The target is the Actinobacteria/chloroflexi VLRF1 release factor domain-containing protein from Actinomycetota, possibly just one domain of it: MARFVGRDNVRKRLAPLEGEPGRTTYAAGKVRIETAGEVIVVRPAFGLAHEAEYESVQLEPLLDALAADHVVAALLVRLGGYAVGVFEGERLVASKVGSRFVKGRHKKGGSSSGRFRRRREEQARALIDEAAEVAVRVLEPWSERVEFTALGGDRAAIDRVLATSPELGRLAEKALPRFFTVRDPRQAVLERLPYDLYAAELSTARR

The starting design was a minibinder of 68 residues: MNFKGLTKAERYEELMKPVKAVVDYLRADKGEESGLSAEERKELAEELFIVYNRLLRARREAKEEEEQ

Computed backbone of the complex, before any changes:
Amino acid sequence: MARFVGRDNVRKRLAPLEGEPGRTTYAAGKVRIETAGEVIVVRPAFGLAHEAEYESVQLEPLLDALAADHVVAALLVRLGGYAVGVFEGERLVASKVGSRFVKGRHKKGGSSSGRFRRRREEQARALIDEAAEVAVRVLEPWSERVEFTALGGDRAAIDRVLATSPELGRLAEKALPRFFTVRDPRQAVLERLPYDLYAAELSTARR
Amino acid sequence: MNFKGLTKAERYEELMKPVKAVVDYLRADKGEESGLSAEERKELAEELFIVYNRLLRARREAKEEEEQ
């Protein structure tokens, strides 16, 4: 059905259709392309403001949106680790990763259960505070240029980090709708992230 | 506040305003007038901002529904 496809692959998939008979509708952040054989819907990663209807395949507004580069702040946080980065287009121009031990959950019981829960929360708070401090430091030089925020990892941890300061809270206003699944926020994850950041949501149906 | 004539996304926007105002108040120097300690103000501001973020996400979802 719908899937995320790299922006170059979307372009290669669709470019041969340019100008063919059909109908193209740009609305609501997406484009619907109807040909004799199929219906294709594309939603670019960073939005699509164009609104128009054409009586043929008309790809230029979509292709322009796919090709446009953006400044993106990435904040990936799980209990145990974090990664913060800034991208200019697909290039990672600033980054910091870190880890902090957070004890895993234990079976409940008596006073030892309460002691483990309190210690675990103290460790989680320390991770949240460290991730927030690093995020402010890494992102502050870029704050006027960041257009979008990519958030990932554990939603509760991300929410707590964003809530630590007004500076980080403003990133929530710029958050992309897609929340990125990350198990271990490491440098390599940041370095591979640009492909996913620019991936468009693509669906096709045969006619 | 008056929700008549507002889209669902606009209704979330109106609900977000008072939540954000309280967060801003608790974080400002003027927040000391509440009589709450600095630690209490920090904890409440964080909790309320998490609520604000949930409303923000709900507003985004509502905008997508309206575009269908």

The site centred on a largely helical stretch of the target from Arg155 to Glu173, with Arg125 and the loop residues Ala28 and Pro177 also taking part. The binder faced it mainly with helix 3. Nothing was measured: all structures and effects on binding were predicted by a model. Each variant was made from, and compared with, the best design so far, called the current lead.

The first variant changed the binder's phenylalanine 49 to glutamine. This helix 3 ring had rested against target Leu162, Ala163 and Gly169. The predicted effect on binding, judged against the current lead, was a reduction. Gln49 touched only Ala163, which binder Ile50 now also reached. A polar amide probably covered this nonpolar patch poorly, and Phe49 stayed.

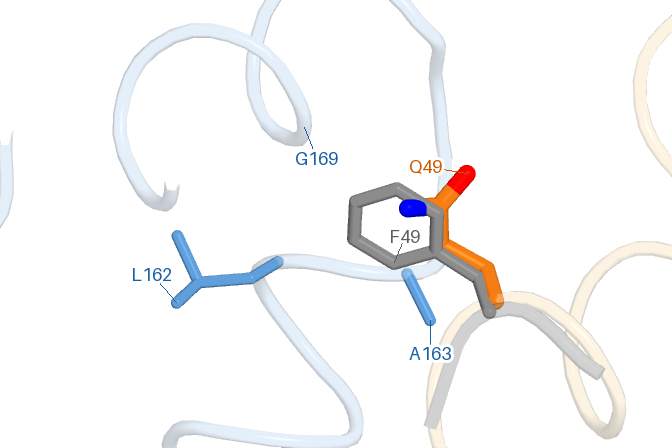
Phenylalanine 49 to glutamine, with the old side chain in gray, the new one in orange, and target Leu162, Ala163 and Gly169 in blue. Each close-up shows one of several predicted models, with close polar atoms joined by dashes; the text follows the consensus of the predictions, so the two can differ.

Next came glutamate 46 to phenylalanine, also in binder helix 3. The glutamate had formed a salt bridge with target Arg125 and touched Ala163. Versus the current lead, this variant was predicted to be the weaker binder. Phe46 lay against target Arg160, Ala163 and Thr164, binder Ile50 traded target Asp159 for Ala163, and binder Lys42 was no longer near the like-charged Arg125. The new packing apparently did not repay the lost salt bridge.

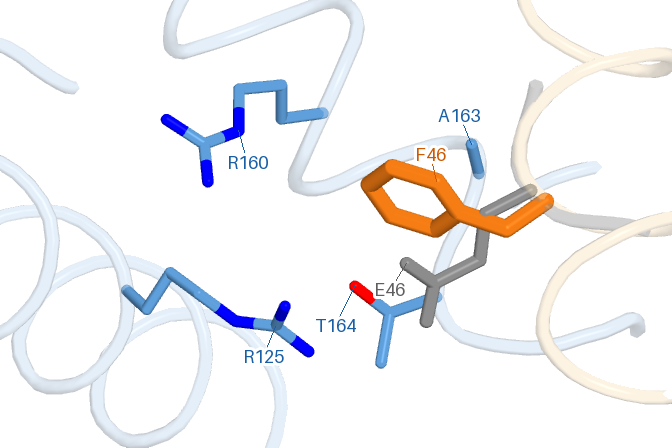
Glutamate 46 to phenylalanine, beside target Arg125, Arg160, Ala163 and Thr164.

Changing glutamate 46 to aspartate kept the charge that had paired with target Arg125, on a side chain one carbon shorter. The computed outcome was strongly negative for binding. The model could not place the binder reliably, so there were no new contacts to read. Possibly the shorter acid could not reach the arginine.

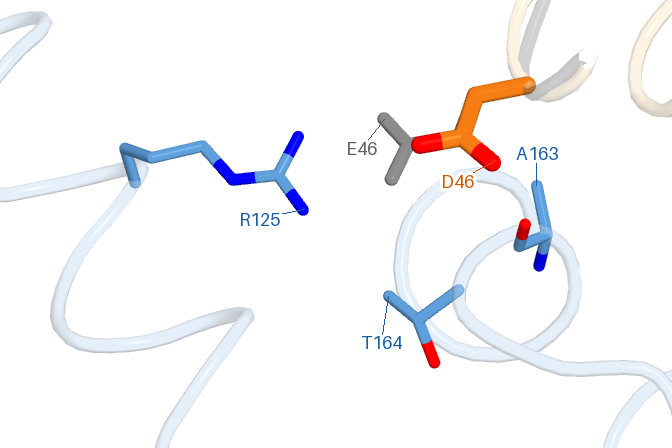
Glutamate 46 to aspartate, laid onto the earlier design's pose, with target Arg125, Ala163 and Thr164.

The replacement of isoleucine 50 to alanine trimmed a helix 3 side chain that had leaned on target Asp159 and Arg160. It left the design a much weaker binder in the prediction. No dependable arrangement of the complex emerged. Even charged residues offer carbon atoms to pack against, and alanine was probably too small to use them.

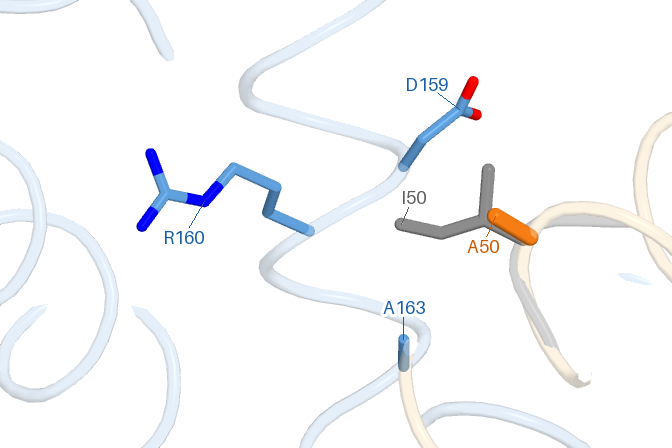
Isoleucine 50 to alanine, superimposed on the earlier design's pose, with target Asp159, Arg160 and Ala163.

Phenylalanine 49 to leucine put a branched hydrocarbon where the binder's ring had met target Leu162, Ala163 and Gly169. Modelled binding strength seemed far lower than for the current lead. The binder's position became uncertain, which suggested that hydrophobicity alone was insufficient and that the ring's size or flat shape mattered.

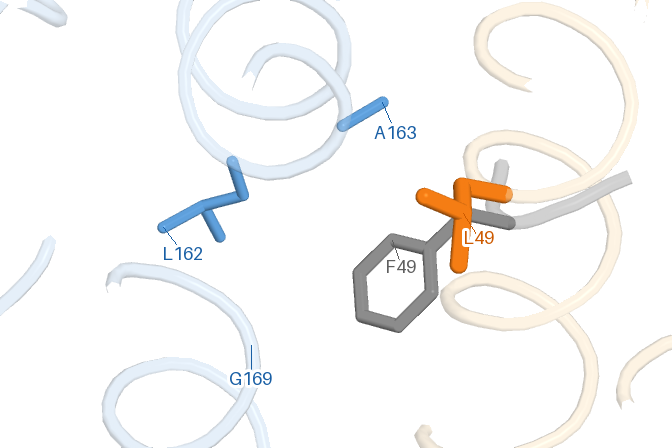
Phenylalanine 49 to leucine, with target Leu162, Ala163 and Gly169.

One turn along helix 3, tyrosine 52 to valine replaced a hydrogen-bond partner of target Glu173. The computed effect on binding was a large reduction. The model settled on no trustworthy complex. Valine lacks both the reach and the hydroxyl of tyrosine, and either loss could have contributed.

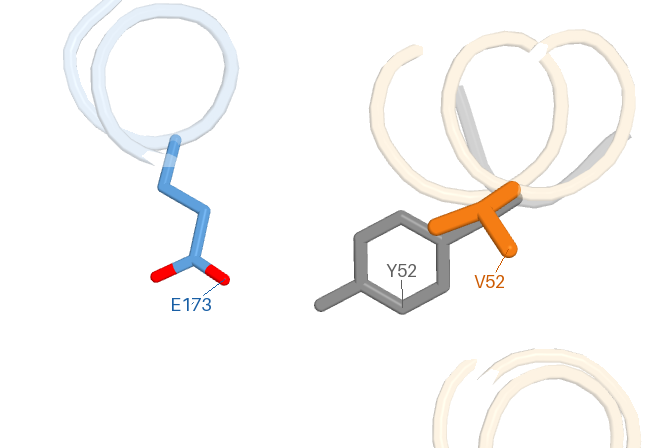
Tyrosine 52 to valine, shown with target Glu173.

At the end of binder helix 3, glutamate 67 to aspartate shortened a residue that touched target Ala28. Versus the current lead, this variant was expected to be about an equally good binder. Asp67 still touched Ala28, so length seemed to matter little here. The replacement was not carried forward.

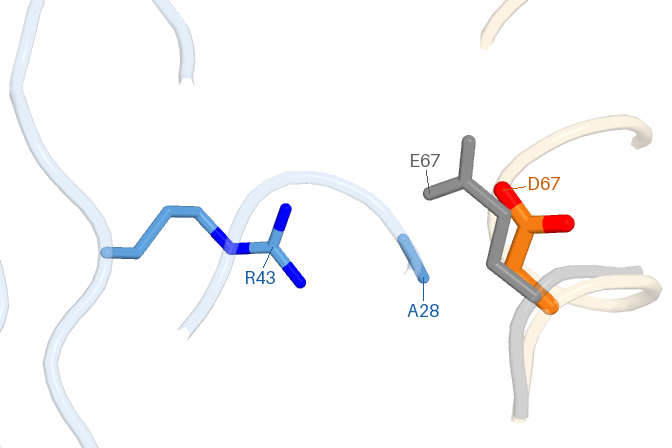
Glutamate 67 to aspartate, near target Ala28 and Arg43.

Arginine 60 to phenylalanine exchanged a flexible, charged helix 3 residue, which lay against target Pro177, for a rigid ring. Computed against the current lead, the outcome was heavily negative for binding. No reliable binding geometry was found, so contacts could not explain the result. The ring may have fitted poorly beside this target loop.

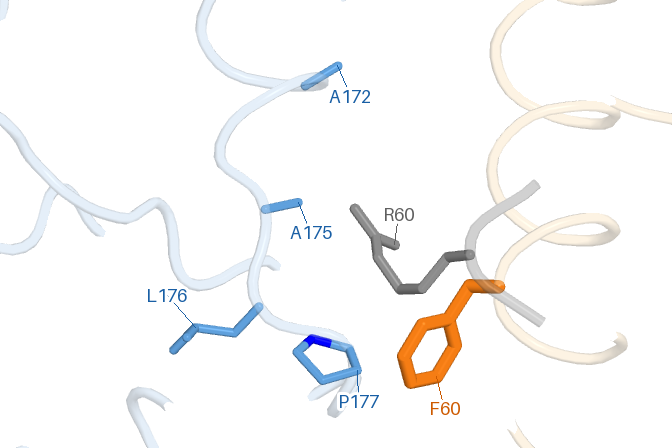
Arginine 60 to phenylalanine, with target Ala172, Ala175, Leu176 and Pro177.

In binder helix 1, arginine 27 to tryptophan replaced a residue that had hydrogen-bonded to the backbone of target Ala163 and touched Pro166. This left the design a stronger predicted binder. Trp27 gave up the hydrogen bond and lay against target Ser165 and Pro166, while binder Phe49 gained contact with target Ala172. Aromatic rings often stack well on proline, which may explain the gain. This variant became the current lead.

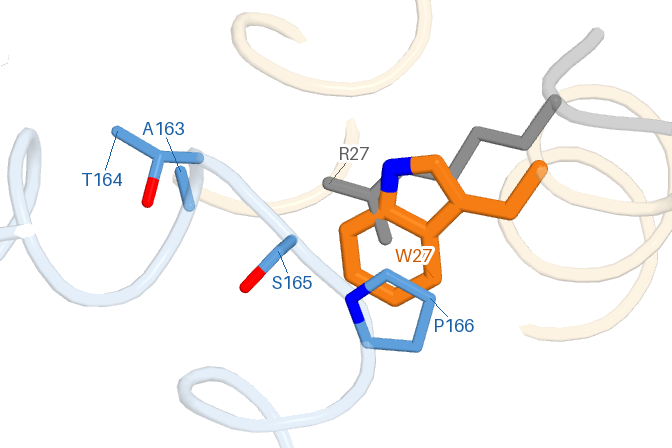
Arginine 27 to tryptophan, with target Ala163, Thr164, Ser165 and Pro166.

With Trp27 in place, glutamate 67 to glutamine removed the charge from the binder residue beside target Ala28. Predicted binding strength seemed about level with the current lead. Gln67 kept the same contact, suggesting that charge mattered little at this position. Glu67 was retained.

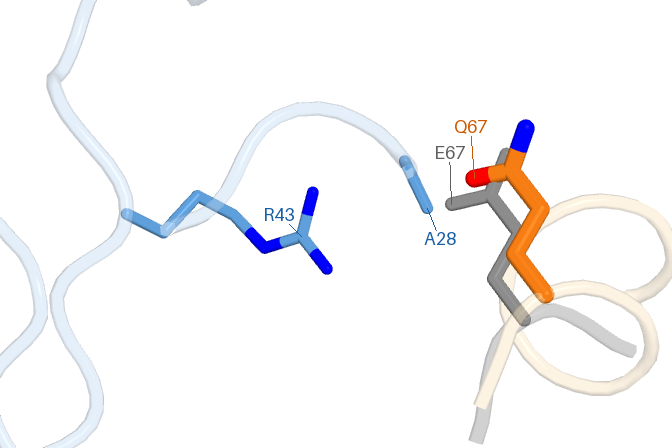
Glutamate 67 to glutamine, near target Ala28 and Arg43.

Glutamate 46 to glutamine made the same chemical change in a binder residue that now touched target Ala163 and Thr164 as well as pairing with Arg125. The modelled effect on binding was a reduction. Gln46 kept the packing and binder Ile50 gained contact with Ala163, but the salt bridge was gone. Because the two side chains are so alike in shape, this pointed to the charge as important.

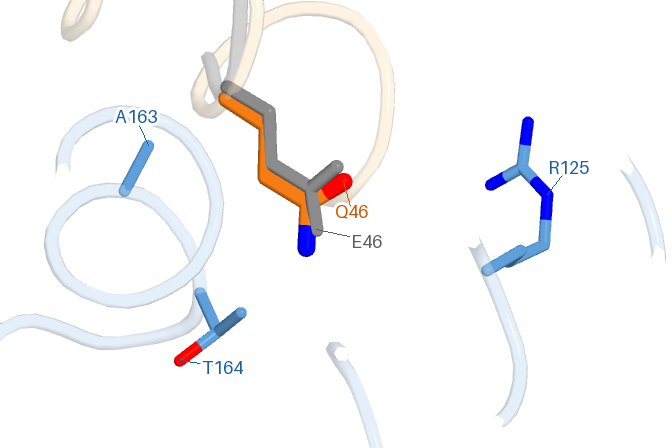
Glutamate 46 to glutamine, with target Arg125, Ala163 and Thr164.

Glutamate 46 to phenylalanine was then tried on the Trp27 background, again replacing the binder's partner for target Arg125. Versus the current lead, the variant was predicted to be much the weaker binder. Phe46 touched target Arg160 and Ala163, with neither the salt bridge nor the Thr164 contact. Once more, bulk appeared to be no substitute for a charge pair.

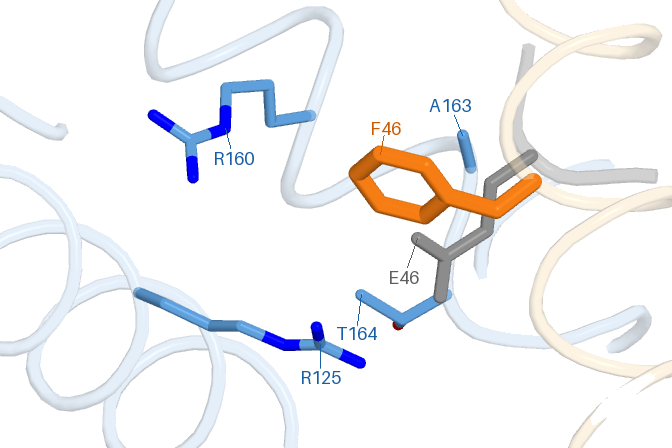
Glutamate 46 to phenylalanine, among target Arg125, Arg160, Ala163 and Thr164.

Asparagine 53 to leucine altered a helix 3 residue that, in the current lead, hydrogen-bonded to target Asp159. The computed outcome was positive for binding. Leu53 nestled against target Asp159 and Leu162, although binder Phe49 lost target Ala172 and binder Leu56 lost target Glu173. Extending the nonpolar cover over Leu162 was probably worth more than the hydrogen bond, and leucine also favors a helix more than asparagine does. The variant, carrying Trp27 and Leu53, became the current lead.

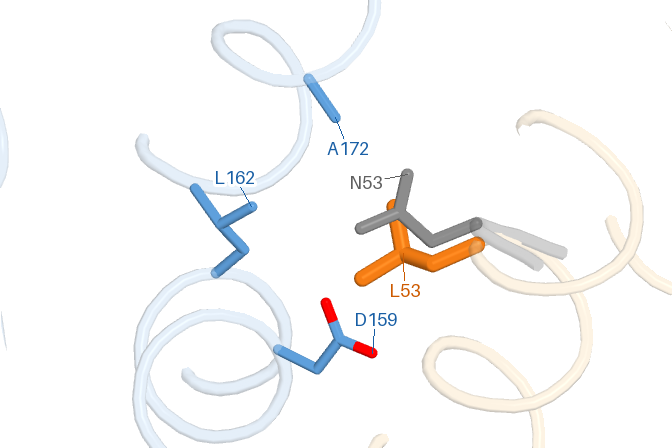
Asparagine 53 to leucine, with target Asp159, Leu162 and Ala172.

Tyrosine 52 to arginine placed a positive charge where the binder had hydrogen-bonded to target Glu173. In the model, it left the design a far weaker binder. Arg52 did form a salt bridge with Glu173, but binder Arg60 lost a hydrogen bond it had been making to the backbone of target Ala175. These contacts hardly explained so large a drop; perhaps the stiff tyrosine ring helped hold the helix in position.

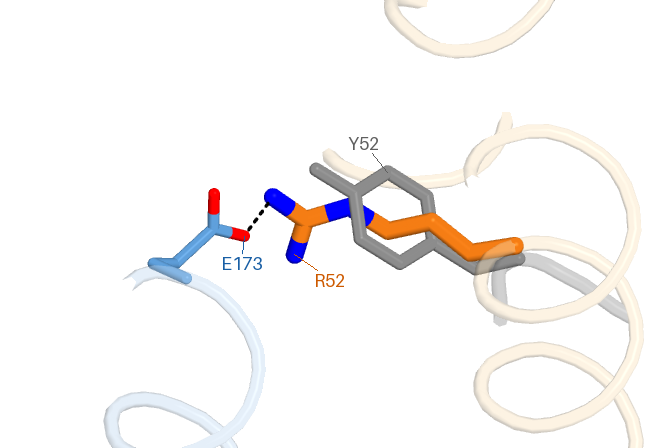
Tyrosine 52 to arginine, shown with target Glu173.

Glutamate 46 to methionine put a flexible, neutral chain where the binder had paired with target Arg125 and touched Ala163 and Thr164. Computed binding strength seemed lower than for the current lead. Met46 touched only Ala163. Binder Lys42 was no longer close to Arg125, but any relief of repulsion apparently fell short of replacing the salt bridge.

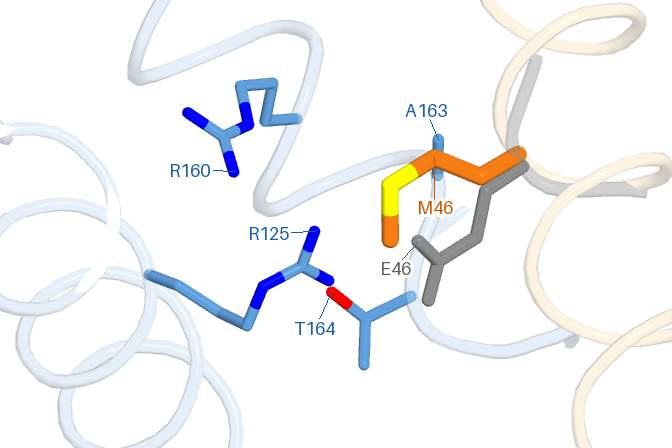
Glutamate 46 to methionine, with target Arg125, Arg160, Ala163 and Thr164.

Phenylalanine 49 to isoleucine returned to the binder ring covering target Leu162, Ala163 and Gly169. The predicted effect on binding, judged against the current lead, was a large reduction. Ile49 reached only Ala163. As with leucine, a smaller branched side chain seemed unable to span the patch.

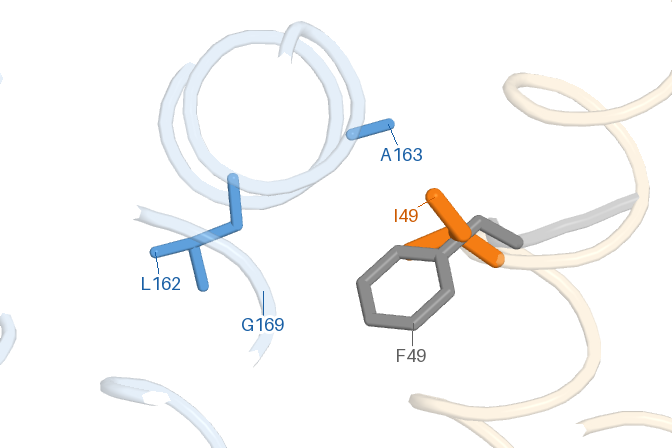
Phenylalanine 49 to isoleucine, facing target Leu162, Ala163 and Gly169.

Glutamate 46 to aspartate was repeated with Trp27 and Leu53 present, shortening the binder residue that met target Arg125, Ala163 and Thr164. Versus the current lead, it was expected to be by far the weaker binder. Again the complex could not be modelled with confidence, consistent with a need for glutamate's length as well as its charge.

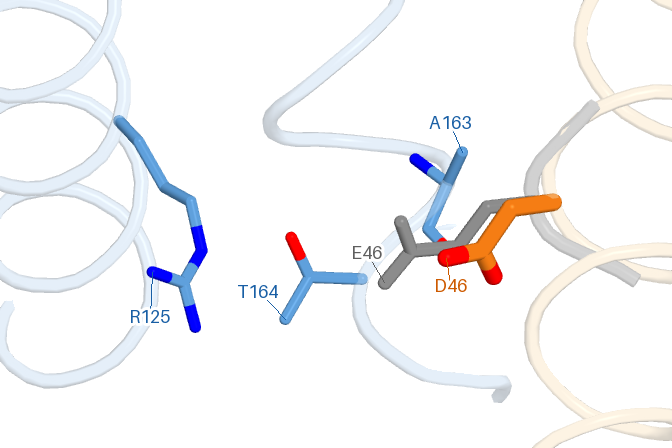
Glutamate 46 to aspartate, beside target Arg125, Ala163 and Thr164.

The best design overall carried arginine 27 to tryptophan and asparagine 53 to leucine. It was predicted to bind far better than the starting design, and its interface was modelled with confidence. Its sequence was: MNFKGLTKAERYEELMKPVKAVVDYLWADKGEESGLSAEERKELAEELFIVYLRLLRARREAKEEEEQ

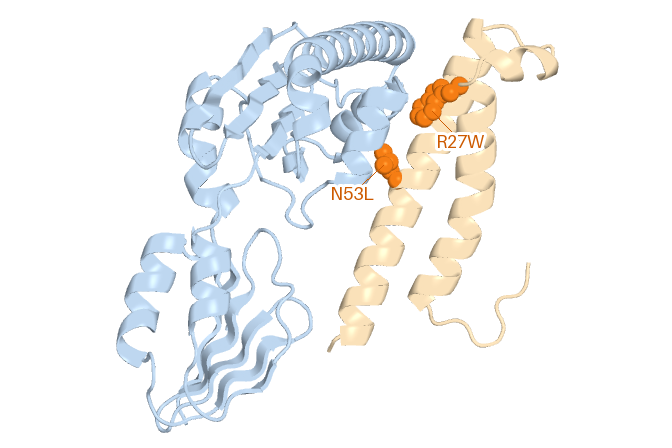
The whole final complex, with the target in pale blue, the binder in pale orange, and the side chains that differ from the start as orange spheres.

Taken together, the predictions favored a binder helix with a nonpolar centre and specific polar partners around it. The centre called for phenylalanine at binder position 49 over target Leu162, Ala163 and Gly169, the bulk of isoleucine at 50 against Asp159 and Arg160, and leucine at 53 against Asp159 and Leu162. From helix 1, tryptophan at 27 suited target Ser165 and Pro166.

Around this centre, the predictions preferred glutamate at binder position 46 for target Arg125, tyrosine at 52 for target Glu173, and arginine at 60 for the target loop at Ala175 and Pro177. Binder Arg57 paired with target Asp159 and binder Leu56 touched target Ala172, but neither was varied. Position 67 tolerated aspartate and glutamine in earlier designs, though its glutamate paired with target Arg43 in the final model. The changes to avoid were shortening or neutralizing the binder's Glu46, giving up the rings of Phe49 or Tyr52, even for a new salt bridge at 52, shrinking Ile50 to alanine, and putting phenylalanine in place of Arg60.